Mutating a nanobody against human calsequestrin-2

The target is human calsequestrin-2: LNFPTYDGKDRVVSLSEKNFKQVLKKYDLLCLYYHEPVSSDKVTQKQFQLKEIVLELVAQVLEHKAIGFVMVDAKKEAKLAKKLGFDEEGSLYILKGDRTIEFDGEFAADVLVEFLLDLIEDPVEIISSKLEVQAFERIEDYIKLIGFFKSEDSEYYKAFEEAAEHFQPYIKFFATFDKGVAKKLSLKMNEVDFYEPFMDEPIAIPNKPYTEEELVEFVKEHQRPTLRRLRPEEMFETWEDDLNGIHIVAFAEKSDPDGYEFLEILKQVARDNTDNPDLSILWIDPDDFPLLVAYWEKTFKIDLFRPQIGVVNVTDADSVWMEIPDDDDLPTAEELEDWIEDVLSGKIN

The starting nanobody, numbered sequentially rather than by an antibody scheme, is: QVQLQESGGGLVQAGGSLRLSCTTSGFKLSRYAFSWFRQAPGEEREFVGAISWSGGSTDYADSVKGRFTISRDNAKNTFYLQMNSLKTEDTAVYYCAKSKYRYFDYTPSEFDYWGQGTQVTVSS

Predicted starting complex, target first:
Amino acid sequence: LNFPTYDGKDRVVSLSEKNFKQVLKKYDLLCLYYHEPVSSDKVTQKQFQLKEIVLELVAQVLEHKAIGFVMVDAKKEAKLAKKLGFDEEGSLYILKGDRTIEFDGEFAADVLVEFLLDLIEDPVEIISSKLEVQAFERIEDYIKLIGFFKSEDSEYYKAFEEAAEHFQPYIKFFATFDKGVAKKLSLKMNEVDFYEPFMDEPIAIPNKPYTEEELVEFVKEHQRPTLRRLRPEEMFETWEDDLNGIHIVAFAEKSDPDGYEFLEILKQVARDNTDNPDLSILWIDPDDFPLLVAYWEKTFKIDLFRPQIGVVNVTDADSVWMEIPDDDDLPTAEELEDWIEDVLSGKIN
Amino acid sequence: QVQLQESGGGLVQAGGSLRLSCTTSGFKLSRYAFSWFRQAPGEEREFVGAISWSGGSTDYADSVKGRFTISRDNAKNTFYLQMNSLKTEDTAVYYCAKSKYRYFDYTPSEFDYWGQGTQVTVSS
């Protein structure tokens, strides 16, 4: 996204007990920053000012959308925060209709704009043509679901749509009402297929037709793929989802020929090892995280723009990285599997 | 169809304890704030306490602070009022109420659905 220069207009509203009811009623979608008290400390003040500028820029870019932008000071408005049910200072909350969604990603303008644009869309995308099937099939790096239903009025479609709202915008939900599309995708009436990232075949969710609760539970039980992309809009939630105190992390710059090839090898490893519940490789494209590159390069002591795979301890950020010489062939899938086995067995830590 | 149903009321001696339950249906419990109100004969409904949509924040009327505790169990679609150290002044019909909004407030007009009420009588 190309972002304009901030024009200086104040679009973010400070909430208080005096105005919050009017502001909350005005918007169907509201982006609310519940911020820590602004102290006299220069570091804290600068950090707040940077986040305020981010929110003002997002509000400027999205000014033609029906989205409200607000702040609540955790100390100054402690009683209001209590009424609103916010208990984690520094959190960003998205109020959409009667839902409250906690944003647990990078606090950056481009990340927030894309996240909010995704939230104003319908939770389920309808597929009705061959071109739309092809577009659906090209999506490989997201969890996605697709179902075939009689119509939008079907109680089974409505249950599917309600499940989609639960996971929006992180998990992609699709539906078709067209028999030709359903045949092309091998979908039976009221059947839902679940697609894990980078896998050749979907899983037909068992025991159709489904309630919303059954769909939500299935998706929750299958949320940790064998290979997953770290995304700025959910990075902190993903990082908290470690296995036994570690992450296996792979840097692969998709736009670079060597990074592209390394990612293809990682996909093969994932396909061959999808039955291992102890394995989830976290793929990071450094192009997604321009603000974090310098910090990560210094912390891990690696070049993020070259193929890298390592293990990171979530408590202290200690890491060990596989040696991949710059002018040599990339590791084979077998060499990666051997290295991964050493990590999982505890030989490498 | 939104429904709220109180239970657990009855007769109890002063100093005793009672737990009220509010079973809900027809909406997603985790999206809304809830409150308990009470009404003595000839009086208006009085705020007792509230719990936020997340369950992480509660507030209570001064008359019950330290004695009453609100909690919720989203898996059972139920929220509770634990009443300890009961006084004869606590005698009333107790109502659970769903907020119109994801936040709570203190006046009955901010609530769109109410239970039928359960009688609590505290004897000396």

All structures and binding outcomes here are computer predictions, not measurements.

Problem: Binder K28 forms a salt bridge with target E212, R31 with target D98, and D105 with target K21 and K83, while binder R102 hydrogen-bonds to target G97 and T100. What do K28W, R31H, R102E and D105H do together?

Solution: The mutant is far less likely to bind, by the model, and has no reliable pose. Losing several charge pairings probably contributes, but no single mutation can be blamed. The starting nanobody remains the parent sequence.

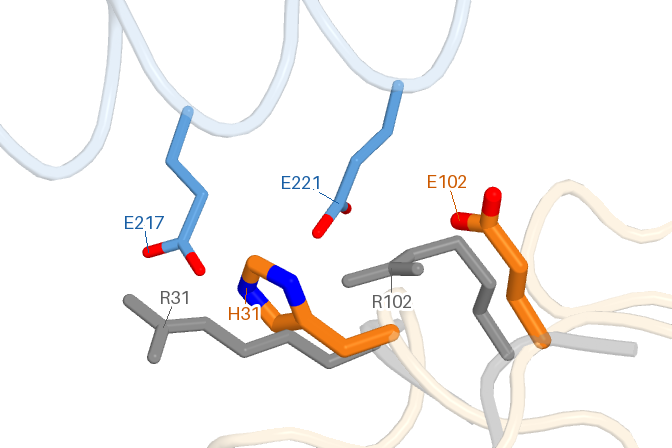
R31H and R102E appear near target E217 and E221, with the old binder overlaid on the new pose, old side chains gray, new ones orange and target residues blue. Each close-up shows one of several predicted models, with close polar atoms joined by dashes; the description keeps to bonds found in a majority of the models.

Problem: Binder K28 pairs with target E212, Y32 hydrogen-bonds to target D98, and S57 and F104 lie against target K82, with F104 also touching target K83. How does K28N with Y32T, S57E and F104E fare?

Solution: The calculation strongly disfavors the set, which is dropped. The nanobody's placement becomes uncertain, so contacts cannot explain the result, though losing two aromatic rings plausibly costs packing.

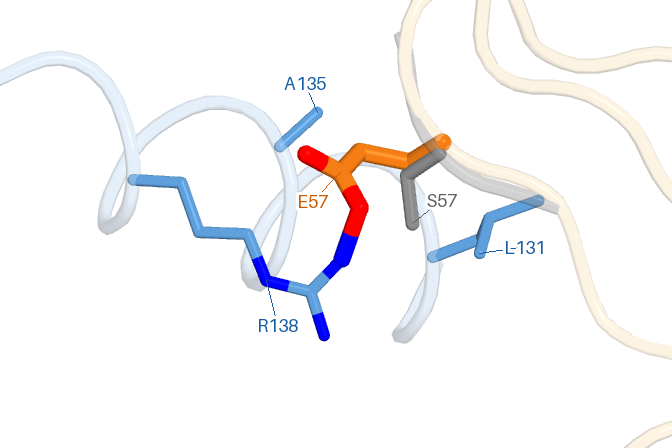
S57E is shown with target L131, A135 and R138, the old binder overlaid on the new pose.

Problem: In CDR2, binder S54 hydrogen-bonds to the backbone of target G85. Binder G55, A61 in the framework and F111 in CDR3 make no lasting target contact. What follows from S54N, G55S, A61E and F111Y?

Solution: Together they are predicted to stabilize the complex, and all four enter the parent sequence. N54 keeps the backbone bond, the other three still lack steady contacts, and binder Y106 leaves target K79. These contacts do not explain the gain.

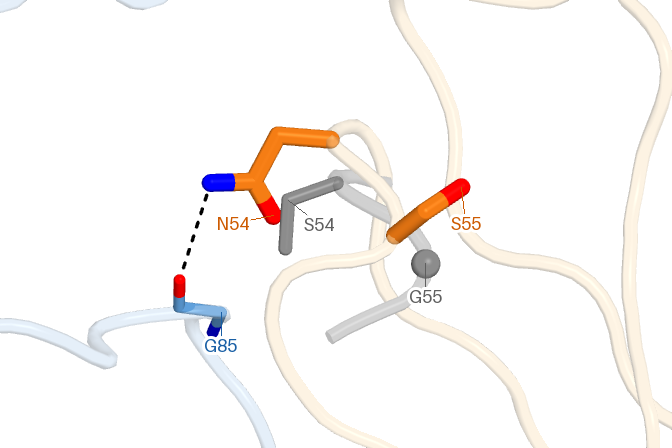
S54N and G55S are shown with target G85.

Problem: In CDR1, binder K28 now forms salt bridges with target E162 and E212, while binder K98 has no regular partner on the target. What is the effect of K28R with K98T?

Solution: The pair is probably disfavored by the calculation and is not kept. R28 also reaches target E165, but binder D105 loses its salt bridge to target K83. That loss, or a change in CDR3 support from K98T, may outweigh the new pairing.

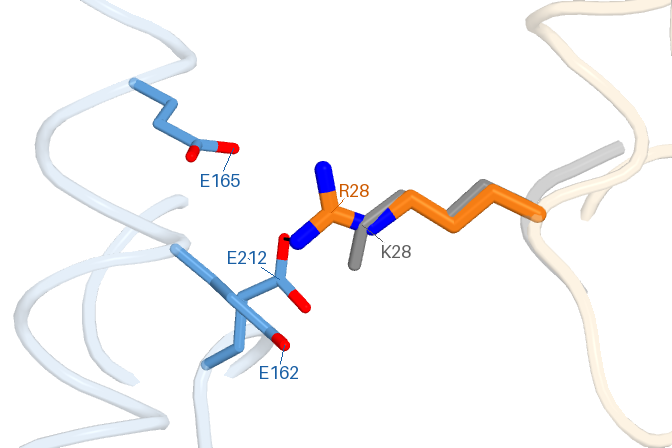
K28R is shown with target E162, E165 and E212.

Problem: Binder N54 bonds to the backbone of target G85, and binder E61 makes no steady target contact. What happens when N54S and E61A restore the original residues?

Solution: Binding becomes less likely, by the model, so N54 and E61 stay. S54 rests against target G85 without the hydrogen bond, and target K82 loses its packing with binder S57 and its salt bridge with binder D59. CDR2 may be seated differently.

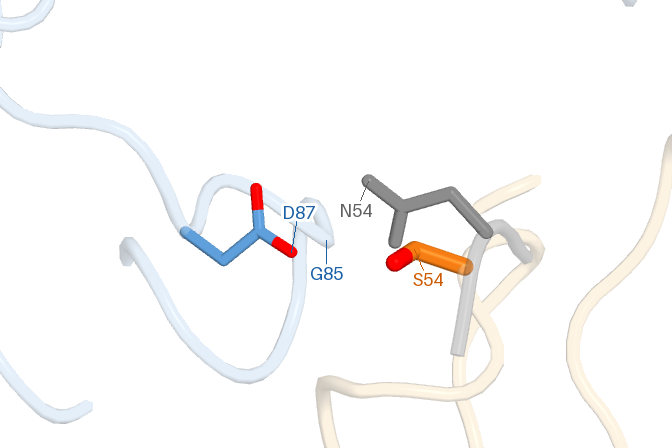
N54S is shown with target G85 and D87.

Problem: In CDR3, binder Y103 nestles among target F20, K21, L24, K83 and L84. How does the larger ring of Y103W compare?

Solution: The calculation has no clear preference, and tyrosine stays. W103 touches much the same patch, trading target K83 for K25. The hydrophobic side chains and lysine stems there seem to accept either aromatic ring.

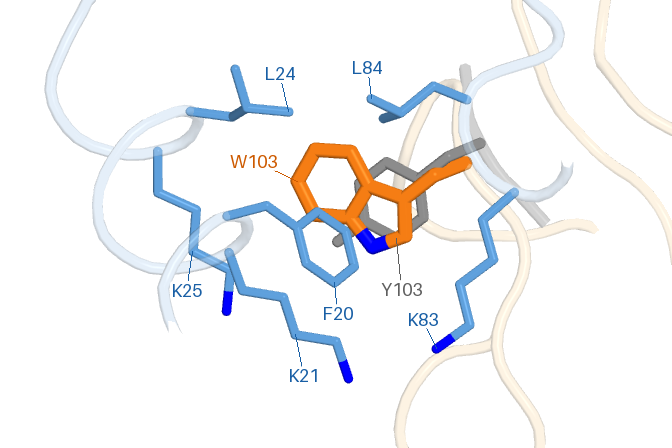
Y103W is shown among target F20, K21, L24, K25, K83 and L84.

Problem: Neither S30 in the binder's CDR1 nor K100 in its CDR3 consistently touches the target. What comes of S30D with K100T?

Solution: The pair is slightly favored by the calculation and joins the parent sequence. Neither new residue gains a partner, though binder D105 now packs against target K83 and binder R31 loses a salt bridge to target E165. An indirect effect on loop shape is possible, but the cause is unclear.

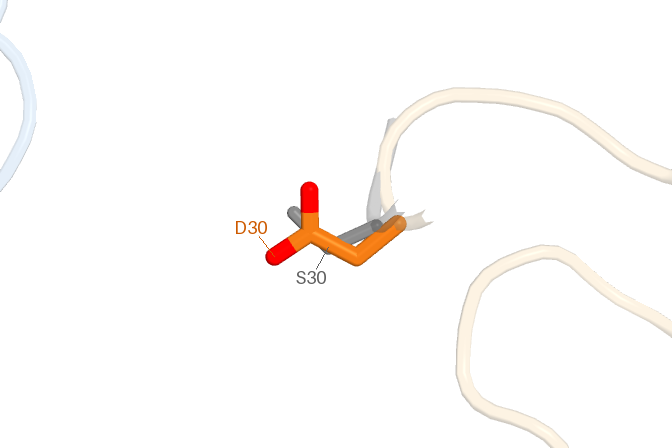
S30D is shown with no target residue close enough to draw.

Problem: In this parent sequence, binder N54 still bonds to target G85, and binder E61 still lacks a target partner. What do N54S and E61A do here?

Solution: They are predicted to destabilize the complex and are discarded. This time serine keeps the backbone bond, so that bond alone cannot explain the difference. Binder W53 settles against target G85 and F86 while binder S57 loses its packing with target K82, again suggesting a shifted CDR2.

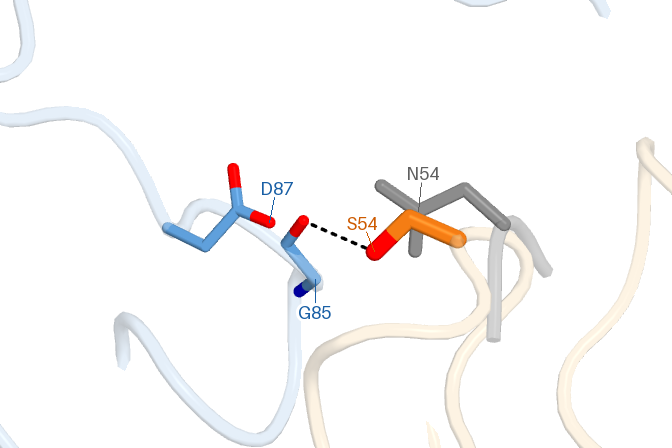
N54S is drawn beside target G85 and D87.

Problem: What does N54S do alone, changing the binder residue that bonds to target G85 while leaving binder E61 in place?

Solution: By the model, this mutant is less likely to bind, and N54 is retained. S54 only grazes target G85 and D87, and binder W53 and S57 shift much as in the previous round. This isolates a preference for asparagine over serine, perhaps because its longer amide side chain reaches the target backbone from a more suitable loop position.

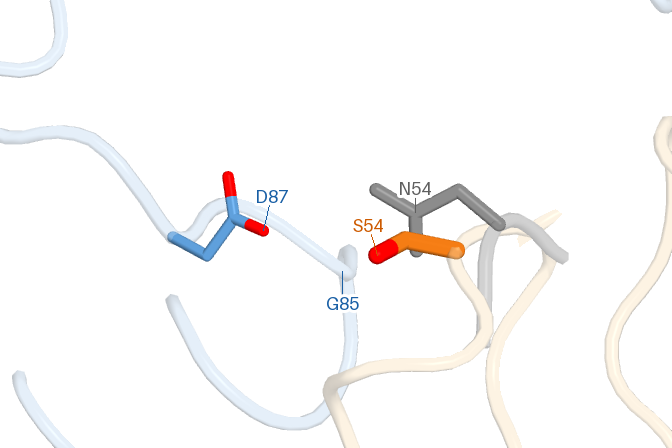
The single mutation N54S is shown with target G85 and D87.

Problem: In CDR3, binder E110 forms a salt bridge with target K21. What does shortening it through E110D change?

Solution: Predicted stability is about the same, and E110 stays. D110 keeps the salt bridge, and binder T58 gains a backbone hydrogen bond to target K82. The flexible target K21 can probably meet an acid of either length.

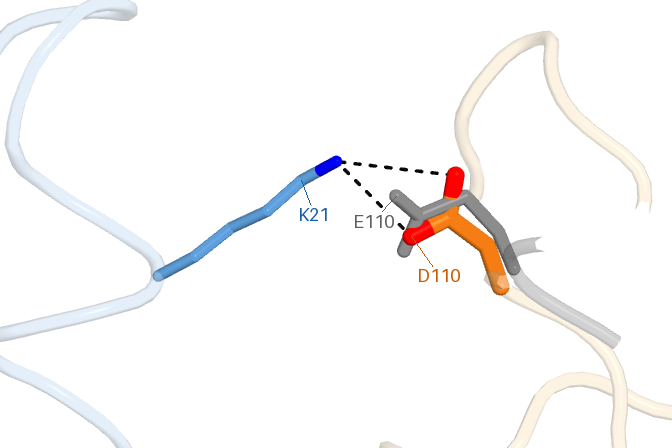
E110D is shown with target K21.

Problem: Binder S55 sits in CDR2 without a lasting target contact. How does S55G, a return to the starting residue, fare?

Solution: It is predicted to stabilize the complex slightly and is carried into the parent sequence. The contacts do not change, so they offer no explanation. Glycine may ease the turn beside binder N54.

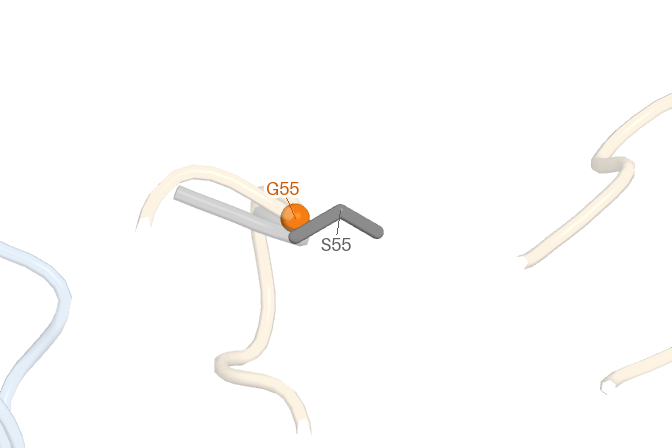
S55G is shown with no target residue near enough to draw.

Problem: Binder K28 pairs with target E212, and binder G56 only brushes target D87. What results from K28N with G56H?

Solution: The mutant is about as likely to bind as the parent sequence, by the model, and is not adopted. H56 packs against target D87 and hydrogen-bonds to it, but N28 loses the salt bridge and binder S57 loses its bond to the backbone of target K82. Gains and losses may cancel, or each may matter little.

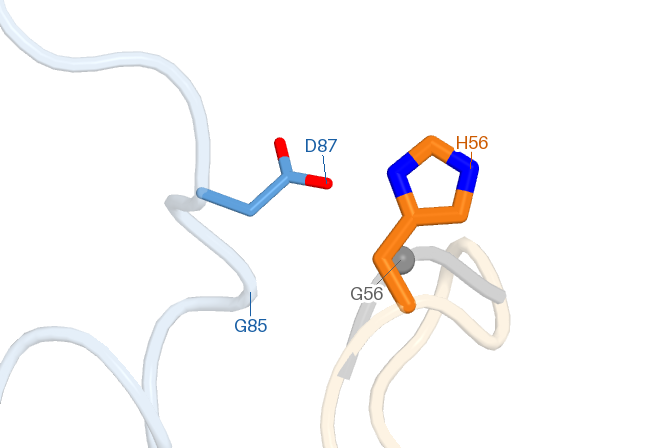
G56H is shown with target G85 and D87.

Problem: Binder K28 pairs with target E212, binder N54 bonds to target G85, and binder E61 has no steady target partner. What happens with K28R, N54S and E61A?

Solution: The calculation slightly disfavors the trio, leaving the parent sequence unchanged. R28 and S54 preserve the salt bridge and hydrogen bond, and binder W53 again leans on target G85. The result fits the earlier cost of N54S, although this round cannot separate the mutations.

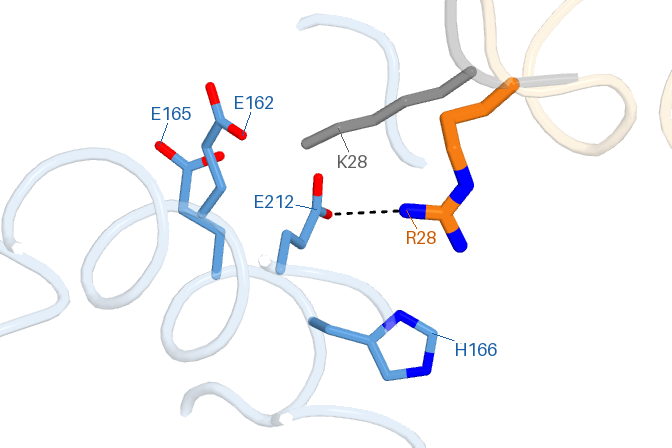
K28R is shown with target E162, E165, H166 and E212.

Problem: Binder G56 makes only glancing contact with target D87. What does adding a ring through G56Y do?

Solution: The complex is predicted to be about as stable as before, so glycine stays. Y56 lies against target D87, while binder K28 comes near the like-charged target R99. Packing a ring against a carboxylate probably offers little.

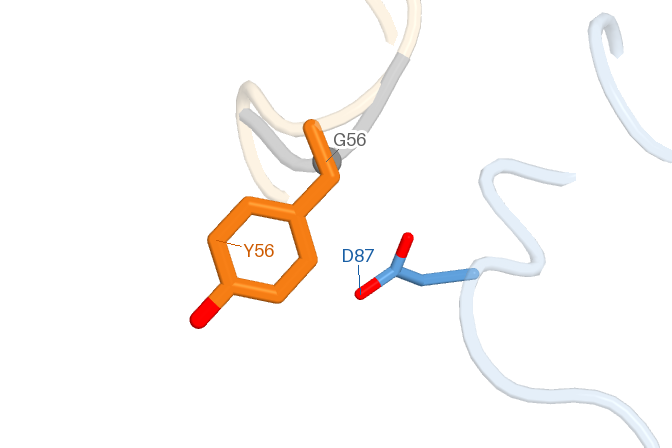
G56Y is shown with target D87.

The best design carries S30D, S54N, A61E, K100T and F111Y. By the model, it is far more likely to bind than the starting nanobody, and its interface is confidently predicted.

Its sequence is: QVQLQESGGGLVQAGGSLRLSCTTSGFKLDRYAFSWFRQAPGEEREFVGAISWNGGSTDYEDSVKGRFTISRDNAKNTFYLQMNSLKTEDTAVYYCAKSTYRYFDYTPSEYDYWGQGTQVTVSS

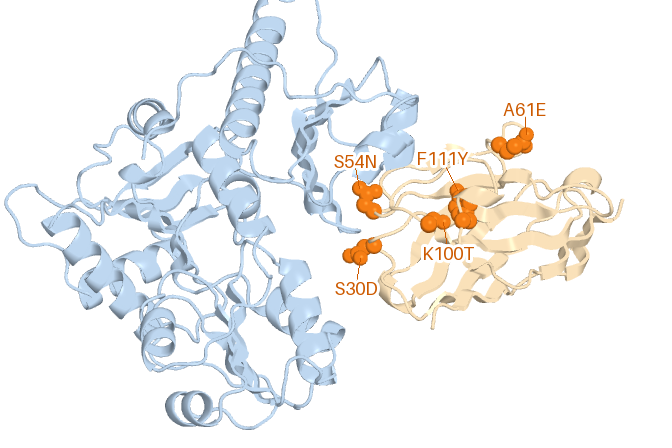
The whole final complex shows the target in pale blue and the binder in pale orange, with side chains that differ from the start as orange spheres.

The predictions favor a CDR3 with an aromatic residue at 103, tyrosine or tryptophan, against target F20, L24 and L84. Binder F104 and Y106 lie along target K83, while acids at binder 105 and 110 pair with target K21, the former also with target K83. Binder R102 hydrogen-bonds along target G97 to T100, and in CDR1, binder R31 and Y32 engage target D98.

In CDR2, the predictions favor asparagine over serine at 54, facing the backbone of target G85, and slightly favor glycine over serine at 55. Nearby, binder W53 bonds to the backbone of target L84, and binder S57 and D59 hold target K82. The separate contributions of S30D, A61E, K100T and F111Y remain unknown.

The calculation argues against restoring serine at binder 54 or replacing several charged and aromatic contact residues at once. Designs with larger side chains at binder 28, 56 or 103 bring no predicted gain, even when they add contacts.